Biochemist: The target is D-ribose pyranase from Kocuria, with this sequence: MLKRRILNPELNRRLSLLGHTDLTFLVDAGMPLPVSDAVVDLTLVAGIPRFVDVYAAVTEALQIEGATVAQEARGGAAEQWWSDLACPVQEVPHEELKTMLARAKLIVRTGECTPYANIALRSGVPF

The starting minibinder is: NRLREELERERELYQRHRREYLRQMRKVVAGGGKGEEKLAELKEKFQYYKARYIRALEEYKRSQ

Co-folded model of the target and the binder:
């Protein structure tokens, strides 16, 4: 089976520019986006691309030292989607997560419609 | 360095099982829940390798 590889050139370029502690957001289709040149918008139609598909591809490409998600995701479908991470995952109110968008180096918008399917990924260093 | 080589091997194993788990999760999400039993099995296997990787990482950090 072939390895999954990101084909989007702009996404690849942006990922290559991330440094230690830079933030990459993966967000659902409804997340209000700040005035920022950091956005790579992958939306096609409602539901596409799914968060889990974008998440799998992006997290394969990154060393991640920490993550932040909305505490409101608890009990919903999205809660299980980041259980694979080996780094600490911090939960904050969704409104706080939205304020963090202004600090993001990269924001990847998915077509995901599931509530609270948003994650901030902090880049780590190689070990 | 032996600890660094061990960490790299554990990271590769963790990533391999992580990819299997995430691939099945994507199928379950796309299929409206079909395949949940296999997802649970892959989750247990993945969790085992995740724990091994975390231990190897902590050991390497202590040797710094």
């Amino acid at each position: 089976m072939l390895k999954r590889r990101i084909l989007n050139p702009e996404l690849n370029r942006r990922l290559s520019l991330l440094g230690h502690t830079d933030l990459t957001f993966l967000v659902d289709a409804g997340m209000p986006l700040p005035v920022s040149d950091a956005v790579v918008d992958l939306t096609l139609v409602a539901g596409i691309p799914r968060f889990v598909d974008v998440y799998a591809a992006v997290t394969e490409a990154l060393q991640i030292e920490g993550a932040t998600v909305a505490q409101e995701a608890r009990g919903g479908a999205a809660e299980q989607w980041w259980s694979d991470l080996a780094c600490p995952v911090q939960e904050v109110p969704h409104e706080e997560l939205k304020t963090m968008l202004a600090r993001a180096k990269l924001i990847v918008r998915t077509g995901e419609c599931t509530p609270y399917a948003n994650i901030a990924l902090r880049s780590g260093v190689p070990f | 360095n032996r600890l660094r080589e061990e960490l790299e091997r554990e990271r590769e194993l963790y990533q391999r099982h992580r990819r299997e788990y995430l691939r099945q999760m994507r199928k379950v999400v796309a299929g409206g829940g079909k395949g949940e039993e296999k997802l649970a099995e892959l989750k247990e296997k993945f969790q085992y390798y995740k724990a091994r990787y975390i231990r190897a990482l902590e050991e390497y950090k202590r040797s710094q």

Structural biologist: Every structure here is computed rather than measured, and every effect on binding is a call based on how the modelled interface was judged.

Biochemist: Describe how the binder mutant Arg18→His/Arg19→Gln/Met25→Ser/Ala30→Thr binds compared with the starting design.

Structural biologist: It is predicted to bind far more weakly, with no reliable placement. Originally, Arg18 hydrogen-bonds to the target's Thr59 and pairs with its Asp84, Arg19 pairs with its Glu60, and Met25 rests on its Trp81. Losing both positive charges beside acidic residues could hurt, but these mutations can't be separated.

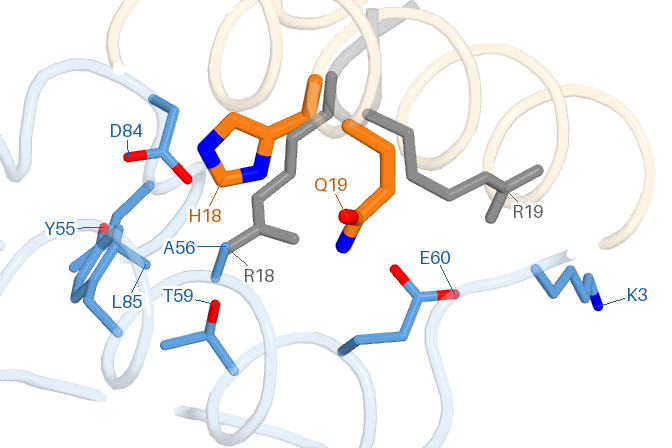
Arg18→His/Arg19→Gln laid onto the earlier pose near Thr59, Glu60 and Asp84, with old side chains gray, new ones orange and target residues blue. These views use one predicted model apiece and draw its polar contacts as dashes; the description keeps to bonds found in a majority of the models.

Biochemist: Following Met25→Tyr alone, how does binding compare?

Structural biologist: It is predicted to be far worse, and the docking becomes uncertain. Flexible methionine fits against the target's Trp81, where a rigid, polar-tipped ring probably cannot.

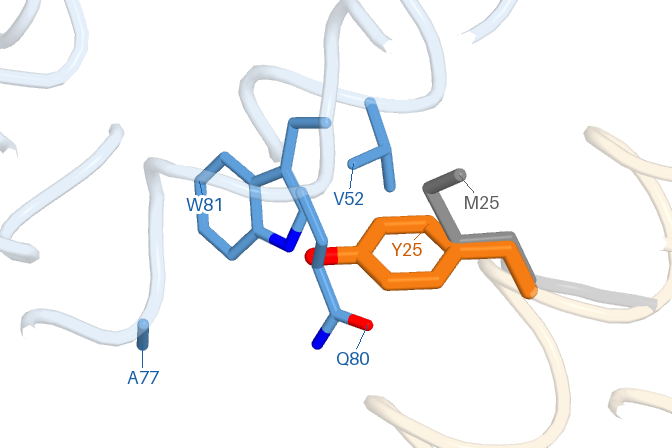
Met25→Tyr laid onto the earlier pose, near the target's Val52, Gln80 and Trp81.

Biochemist: Is Arg4→Lys/Tyr14→Phe/Arg26→Asn/Tyr60→Met likely to make the binder stickier?

Structural biologist: No, likely far less sticky, with no trustworthy complex. Phe14 lacks the hydroxyl that bonds to the target backbone at Asp84 and Ala86, and Asn26 cannot replace the salt bridge to the target's Asp53. Either might matter, as might the changes beside its Phe127 at binder positions 4 and 60.

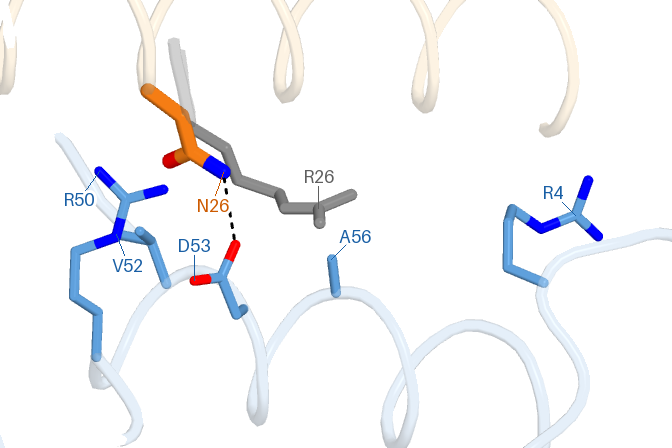
Arg26→Asn near the target's Arg4, Val52 and Asp53.

Biochemist: How is binding affected by Tyr21→Phe/Arg23→Asn/Val29→Phe/Tyr60→Phe?

Structural biologist: Very negatively, by prediction, and the binder finds no convincing position. Tyr21 loses the hydroxyl available to the target's Ser83, while phenylalanine may crowd Val29's place against the target's Val52 and Trp81. Neither cause is isolated.

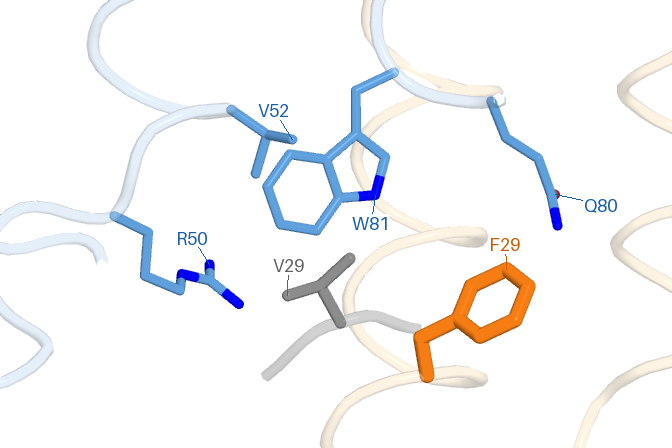
Val29→Phe near the target's Val52 and Trp81.

Biochemist: Describe how the Glu20→Pro mutant binds.

Structural biologist: It is predicted to bind far more tightly and becomes the running best. Neither residue keeps contact with the target, so contacts don't explain it. Proline usually strains a helix and might reshape the first one here, or removing a negative charge might suit this acidic site.

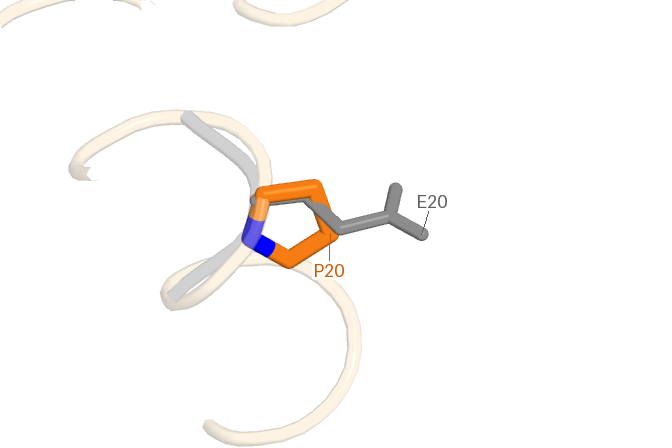
Glu20→Pro, with no target residue close enough to draw.

Biochemist: Following Glu12→Gly, how does the binder compare with that new running best?

Structural biologist: It is predicted to bind comparably, so Glu12 stays. This first-helix position makes no lasting target contact either way, and removing a negative charge evidently isn't always enough.

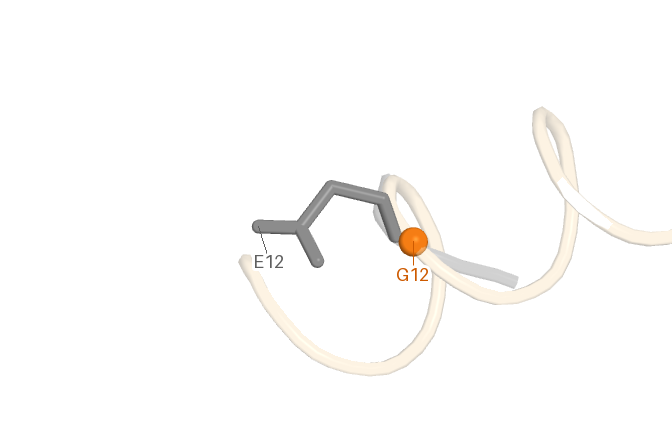
Glu12→Gly, with no target residue within drawing range.

Biochemist: Is Glu8→Lys likely to make it stickier?

Structural biologist: No, likely unchanged. Lysine lies against the target's Phe127, which glutamate did not steadily reach, but the added contact brings no evident benefit and isn't kept.

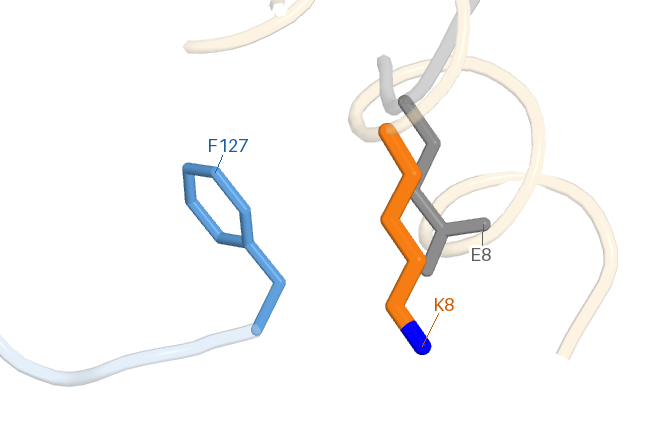
Glu8→Lys beside the target's Phe127.

Biochemist: What does Ala30→Glu do to binding?

Structural biologist: It weakens predicted binding. Alanine only grazes the target's Arg50, whereas glutamate forms a salt bridge with it. Meanwhile, the binder's Arg11 gains a backbone bond to the target's Leu62, but Arg18 loses its pairing with the target's Glu60 and its packing on Asp84. The new bridge may come at the cost of fit elsewhere.

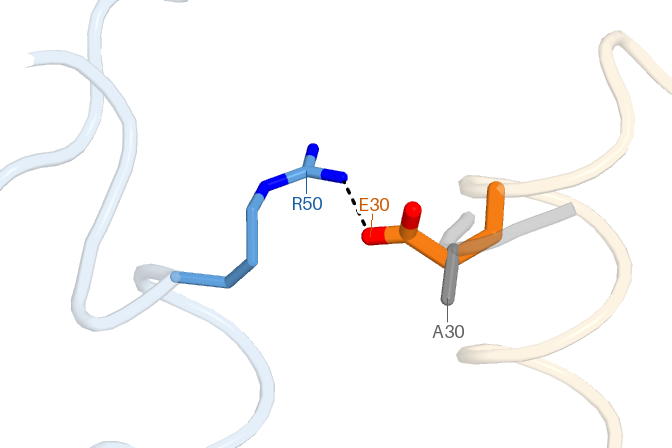
Ala30→Glu beside the target's Arg50.

Biochemist: Describe how the Gln47→Met mutant binds.

Structural biologist: In the prediction, it binds about as the running best does, and it is set aside. Glutamine on the second helix has no stable contact, and methionine merely brushes the target's Ser83.

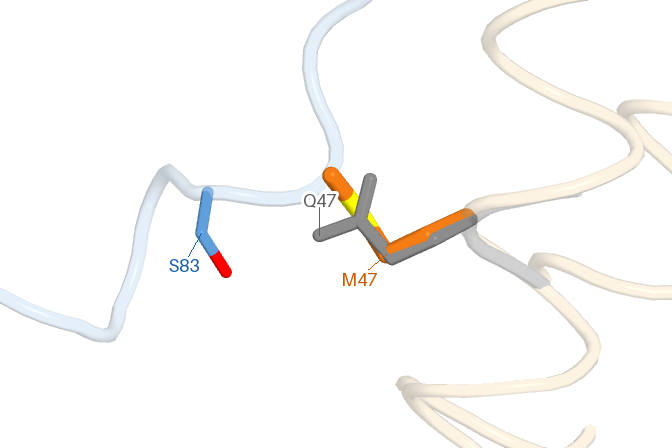
Gln47→Met near the target's Ser83.

Biochemist: Following Arg11→Ile/Tyr14→Gly/Arg26→His/Lys50→Tyr, how does the binder compare?

Structural biologist: It is predicted to bind far worse, with no dependable arrangement. The binder's Tyr14 and Lys50 both hydrogen-bond to the backbone of the target loop spanning Ser83 to Ala86. Replacing them plausibly releases that loop, although Arg26's salt bridge is sacrificed too.

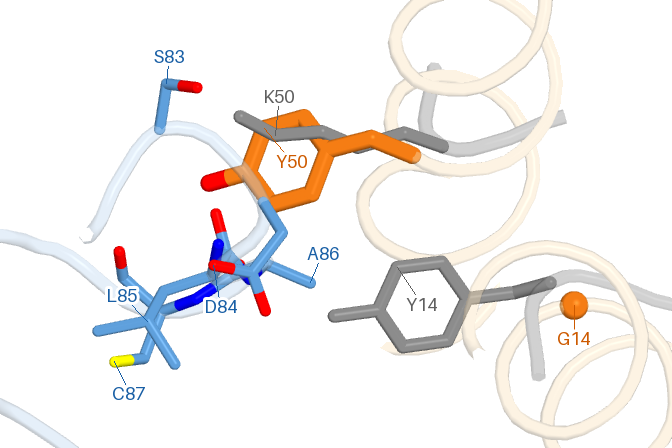
Lys50→Tyr/Tyr14→Gly laid onto the earlier pose, beside the target's Ser83, Asp84, Leu85 and Ala86.

Biochemist: Is Met25→Leu/Lys34→Arg/Arg55→Ala likely to make it stickier?

Structural biologist: No, likely about the same, so the running best stands. Leucine keeps methionine's contact with the target's Trp81 and trades Gln80 for Val52, suggesting that a medium-sized aliphatic side chain suits this spot. Binder positions 34 and 55 remain off the interface.

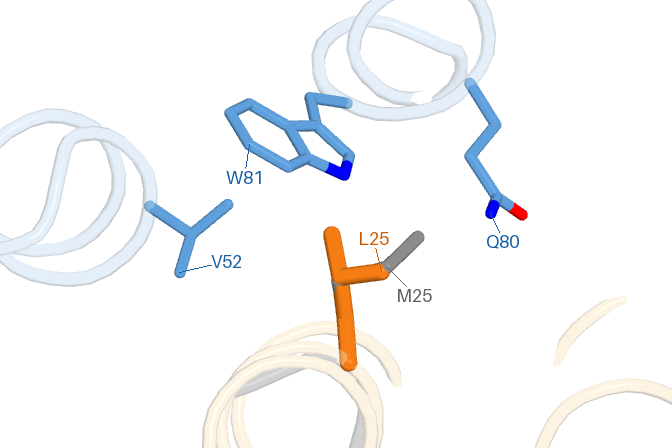
Met25→Leu among the target's Val52, Gln80 and Trp81.

Biochemist: How is binding affected by Arg19→Leu/Met25→Ala/Tyr60→Arg?

Structural biologist: The predicted effect is strongly negative, leaving the placement unresolved. Leucine cannot pair with the target's Glu60, and alanine is probably too short to cover its Trp81. Tyr60 only skimmed the target's Phe127, but no mutation can be singled out.

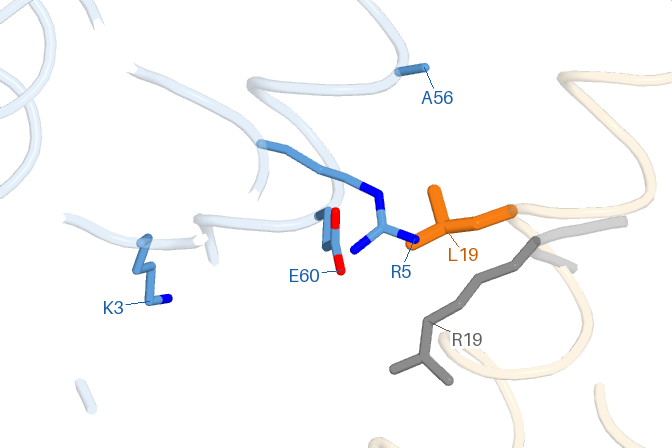
Arg19→Leu near the target's Ala56 and Glu60.

Biochemist: Describe how the Leu7→Val/Arg23→Gln/Arg26→Glu/Ile54→Leu mutant binds.

Structural biologist: It is expected to bind far more weakly. Glu26 pairs with the target's Arg4 but puts negative charge beside Asp53, arginine's former partner, a plausible penalty. Val7 also drops away from the target's Phe127, while Gln23 picks up its Met1 and Leu54 stays on its Ala86.

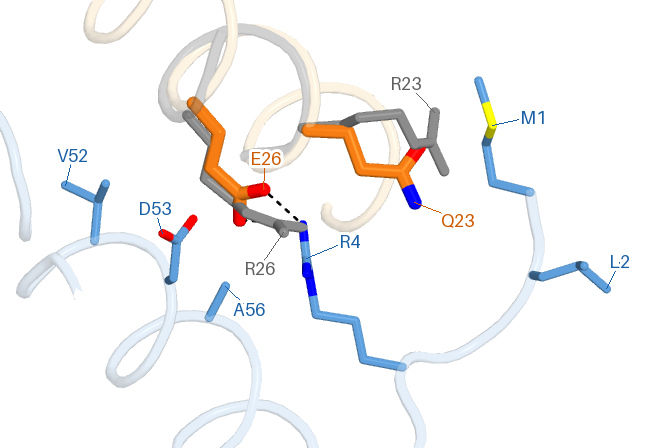
Arg26→Glu/Arg23→Gln near the target's Met1, Arg4, Val52 and Asp53.

Biochemist: Following Leu7→Phe/Arg19→Lys/Arg23→Lys/Tyr53→Phe, how does the binder compare?

Structural biologist: It is predicted to bind worse. Phe7 and Phe53 preserve packing on the target's Phe127 and Ala86, respectively. Lys19 keeps the salt bridge to the target's Glu60 but no longer packs against it, and Arg18 loses its bridge there. Arginine's broader tip may serve better, though that isn't isolated.

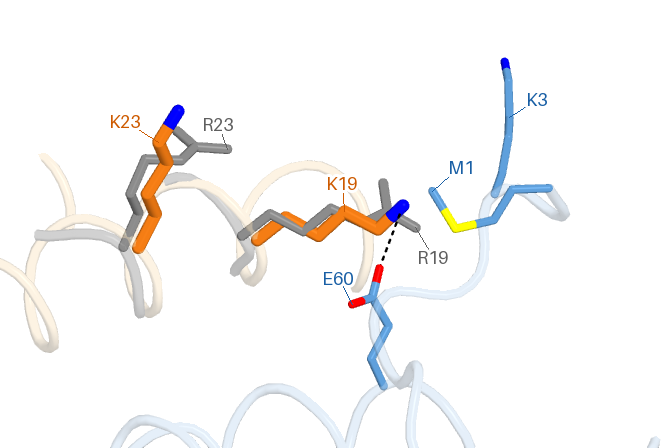
Arg19→Lys/Arg23→Lys near the target's Met1, Lys3 and Glu60.

Biochemist: Is Arg11→Lys/Ala30→Phe/Lys50→Arg likely to make it stickier?

Structural biologist: No, likely far less sticky. Lys11 gains a hydrogen bond to the target's Gln63, and Phe30 settles on the target's Arg50 and Val52. The binder's new Arg50 holds the target backbone at Leu85 but not Ser83, and Tyr21 lets go of Ser83 and Asp84. Bulk at position 30 may shift the binder, which would fit the Glu30 result.

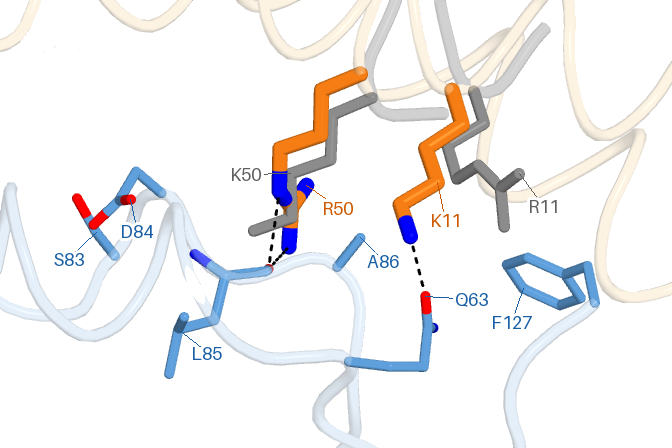
Lys50→Arg/Arg11→Lys near the target's Gln63, Ser83, Leu85 and Ala86.

Biochemist: How is binding affected by Arg26→Met?

Structural biologist: Negatively, in the model. Methionine still packs on the target's Val52 and Asp53 and adds its Arg4 and Ala56, but cannot form the Asp53 salt bridge. Arg18's bridge to the target's Glu60 also goes. I infer that position 26 needs positive charge, consistent with the mutants carrying asparagine, histidine or glutamate there.

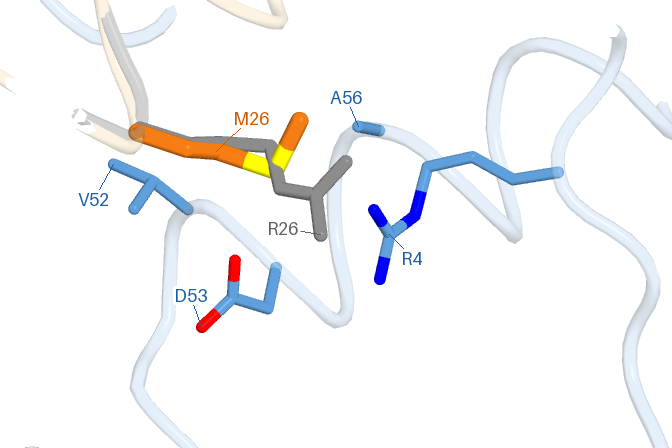
Arg26→Met among the target's Arg4, Val52, Asp53 and Ala56.

Biochemist: Describe how the Leu7→Ala/Phe46→Leu/Tyr48→Lys/Lys50→Arg mutant binds.

Structural biologist: It is predicted to bind far more tightly and becomes the running best. Ala7 and Leu46 retain contact with the target's Phe127 and Asp84, respectively, and Lys48 makes none. The binder's Arg50 gives up the backbone bond to the target's Ser83 but both bonds to and packs on Leu85. Lys43 now reaches Ser83, and Met25 extends onto the target's Val52 and Tyr55.

The binder may sit better overall, but Lys50→Arg also appeared in a much weaker prediction, so it can't take the credit alone. Arg18 and Arg19 both lose their bridges to the target's Glu60 here, so losing such a bridge need not explain the earlier setbacks.

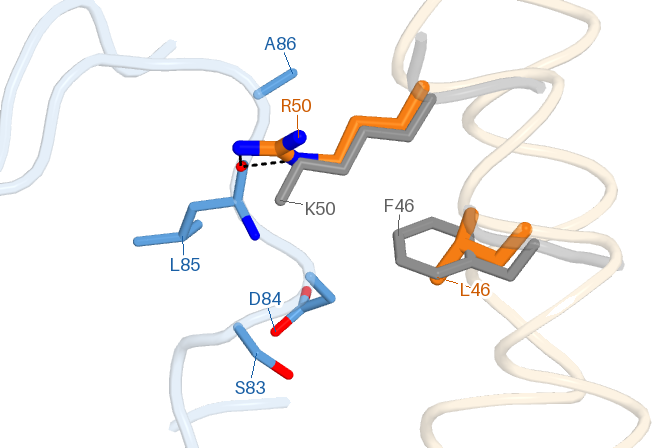
Lys50→Arg/Phe46→Leu beside the target's Ser83, Asp84, Leu85 and Ala86.

Biochemist: Following Gln15→Arg/Gly31→Asn/Gln47→Met, how does the binder compare with that one?

Structural biologist: It is predicted to bind better, and these mutations are kept. Arg15 comes within light contact of the target's Glu60, Leu62 and Gln63, Met47 grazes its Ser83 and Asp84, and Asn31 stays clear. Tyr53 gains a hydrogen bond to Gln63, while Leu46 leaves Asp84. Positive charge near Glu60 may help, and Gln47→Met alone was neutral earlier, but the credit remains unassigned.

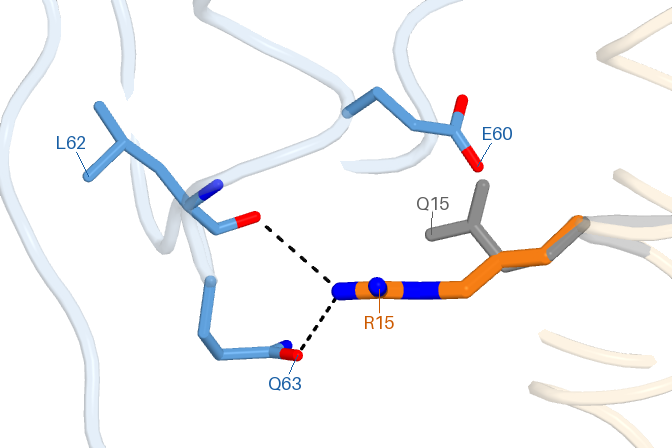
Gln15→Arg near the target's Glu60, Leu62 and Gln63.

Biochemist: Which design comes out best overall?

Structural biologist: That last one, with a confidently modelled interface and far better predicted binding than the start. It carries Leu7→Ala/Gln15→Arg/Glu20→Pro/Gly31→Asn/Phe46→Leu/Gln47→Met/Tyr48→Lys/Lys50→Arg, giving: NRLREEAERERELYRRHRRPYLRQMRKVVANGGKGEEKLAELKEKLMKYRARYIRALEEYKRSQ

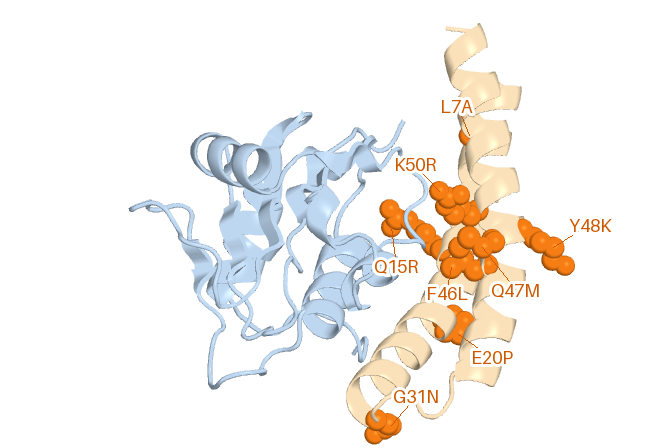
The whole final complex, with the target pale blue, the binder pale orange and side chains that differ from the start as orange spheres.

Biochemist: So what does this target want from a binder?

Structural biologist: The predictions favor positive charge along the first helix, facing the target's acidic residues. In the final model, Arg26 pairs with Asp53, Arg18 with Glu60 and Asp84, and Arg19 with Glu60. They also favor aliphatic side chains at binder positions 22, 25 and 29, covering the target's Val52, Tyr55, Ala56 and Trp81, with methionine or leucine at 25.

The target's loop from Ser83 to Ala86 appears to want hydrogen-bond donors, supplied by the binder's Tyr14, Lys43 and Arg50, with Tyr21, Tyr53 and Ile54 packing alongside. The binder's Arg11 and Tyr53 bond to the target's Gln63, while Ala7, Leu57 and Tyr60 help cover its Phe127. Proline is favored at binder position 20, for reasons the contacts leave open.

The predictions argue against tyrosine at 25, losing the positive charge at 26 and glutamate at 30. Less certainly, since these came in groups, they disfavor tiny residues at 25, bulky rings at 29 or 30, and stripping the hydroxyls from Tyr14 or Tyr21. An added contact is no assurance of better predicted binding, so judge each one by what happens across the rest of the interface.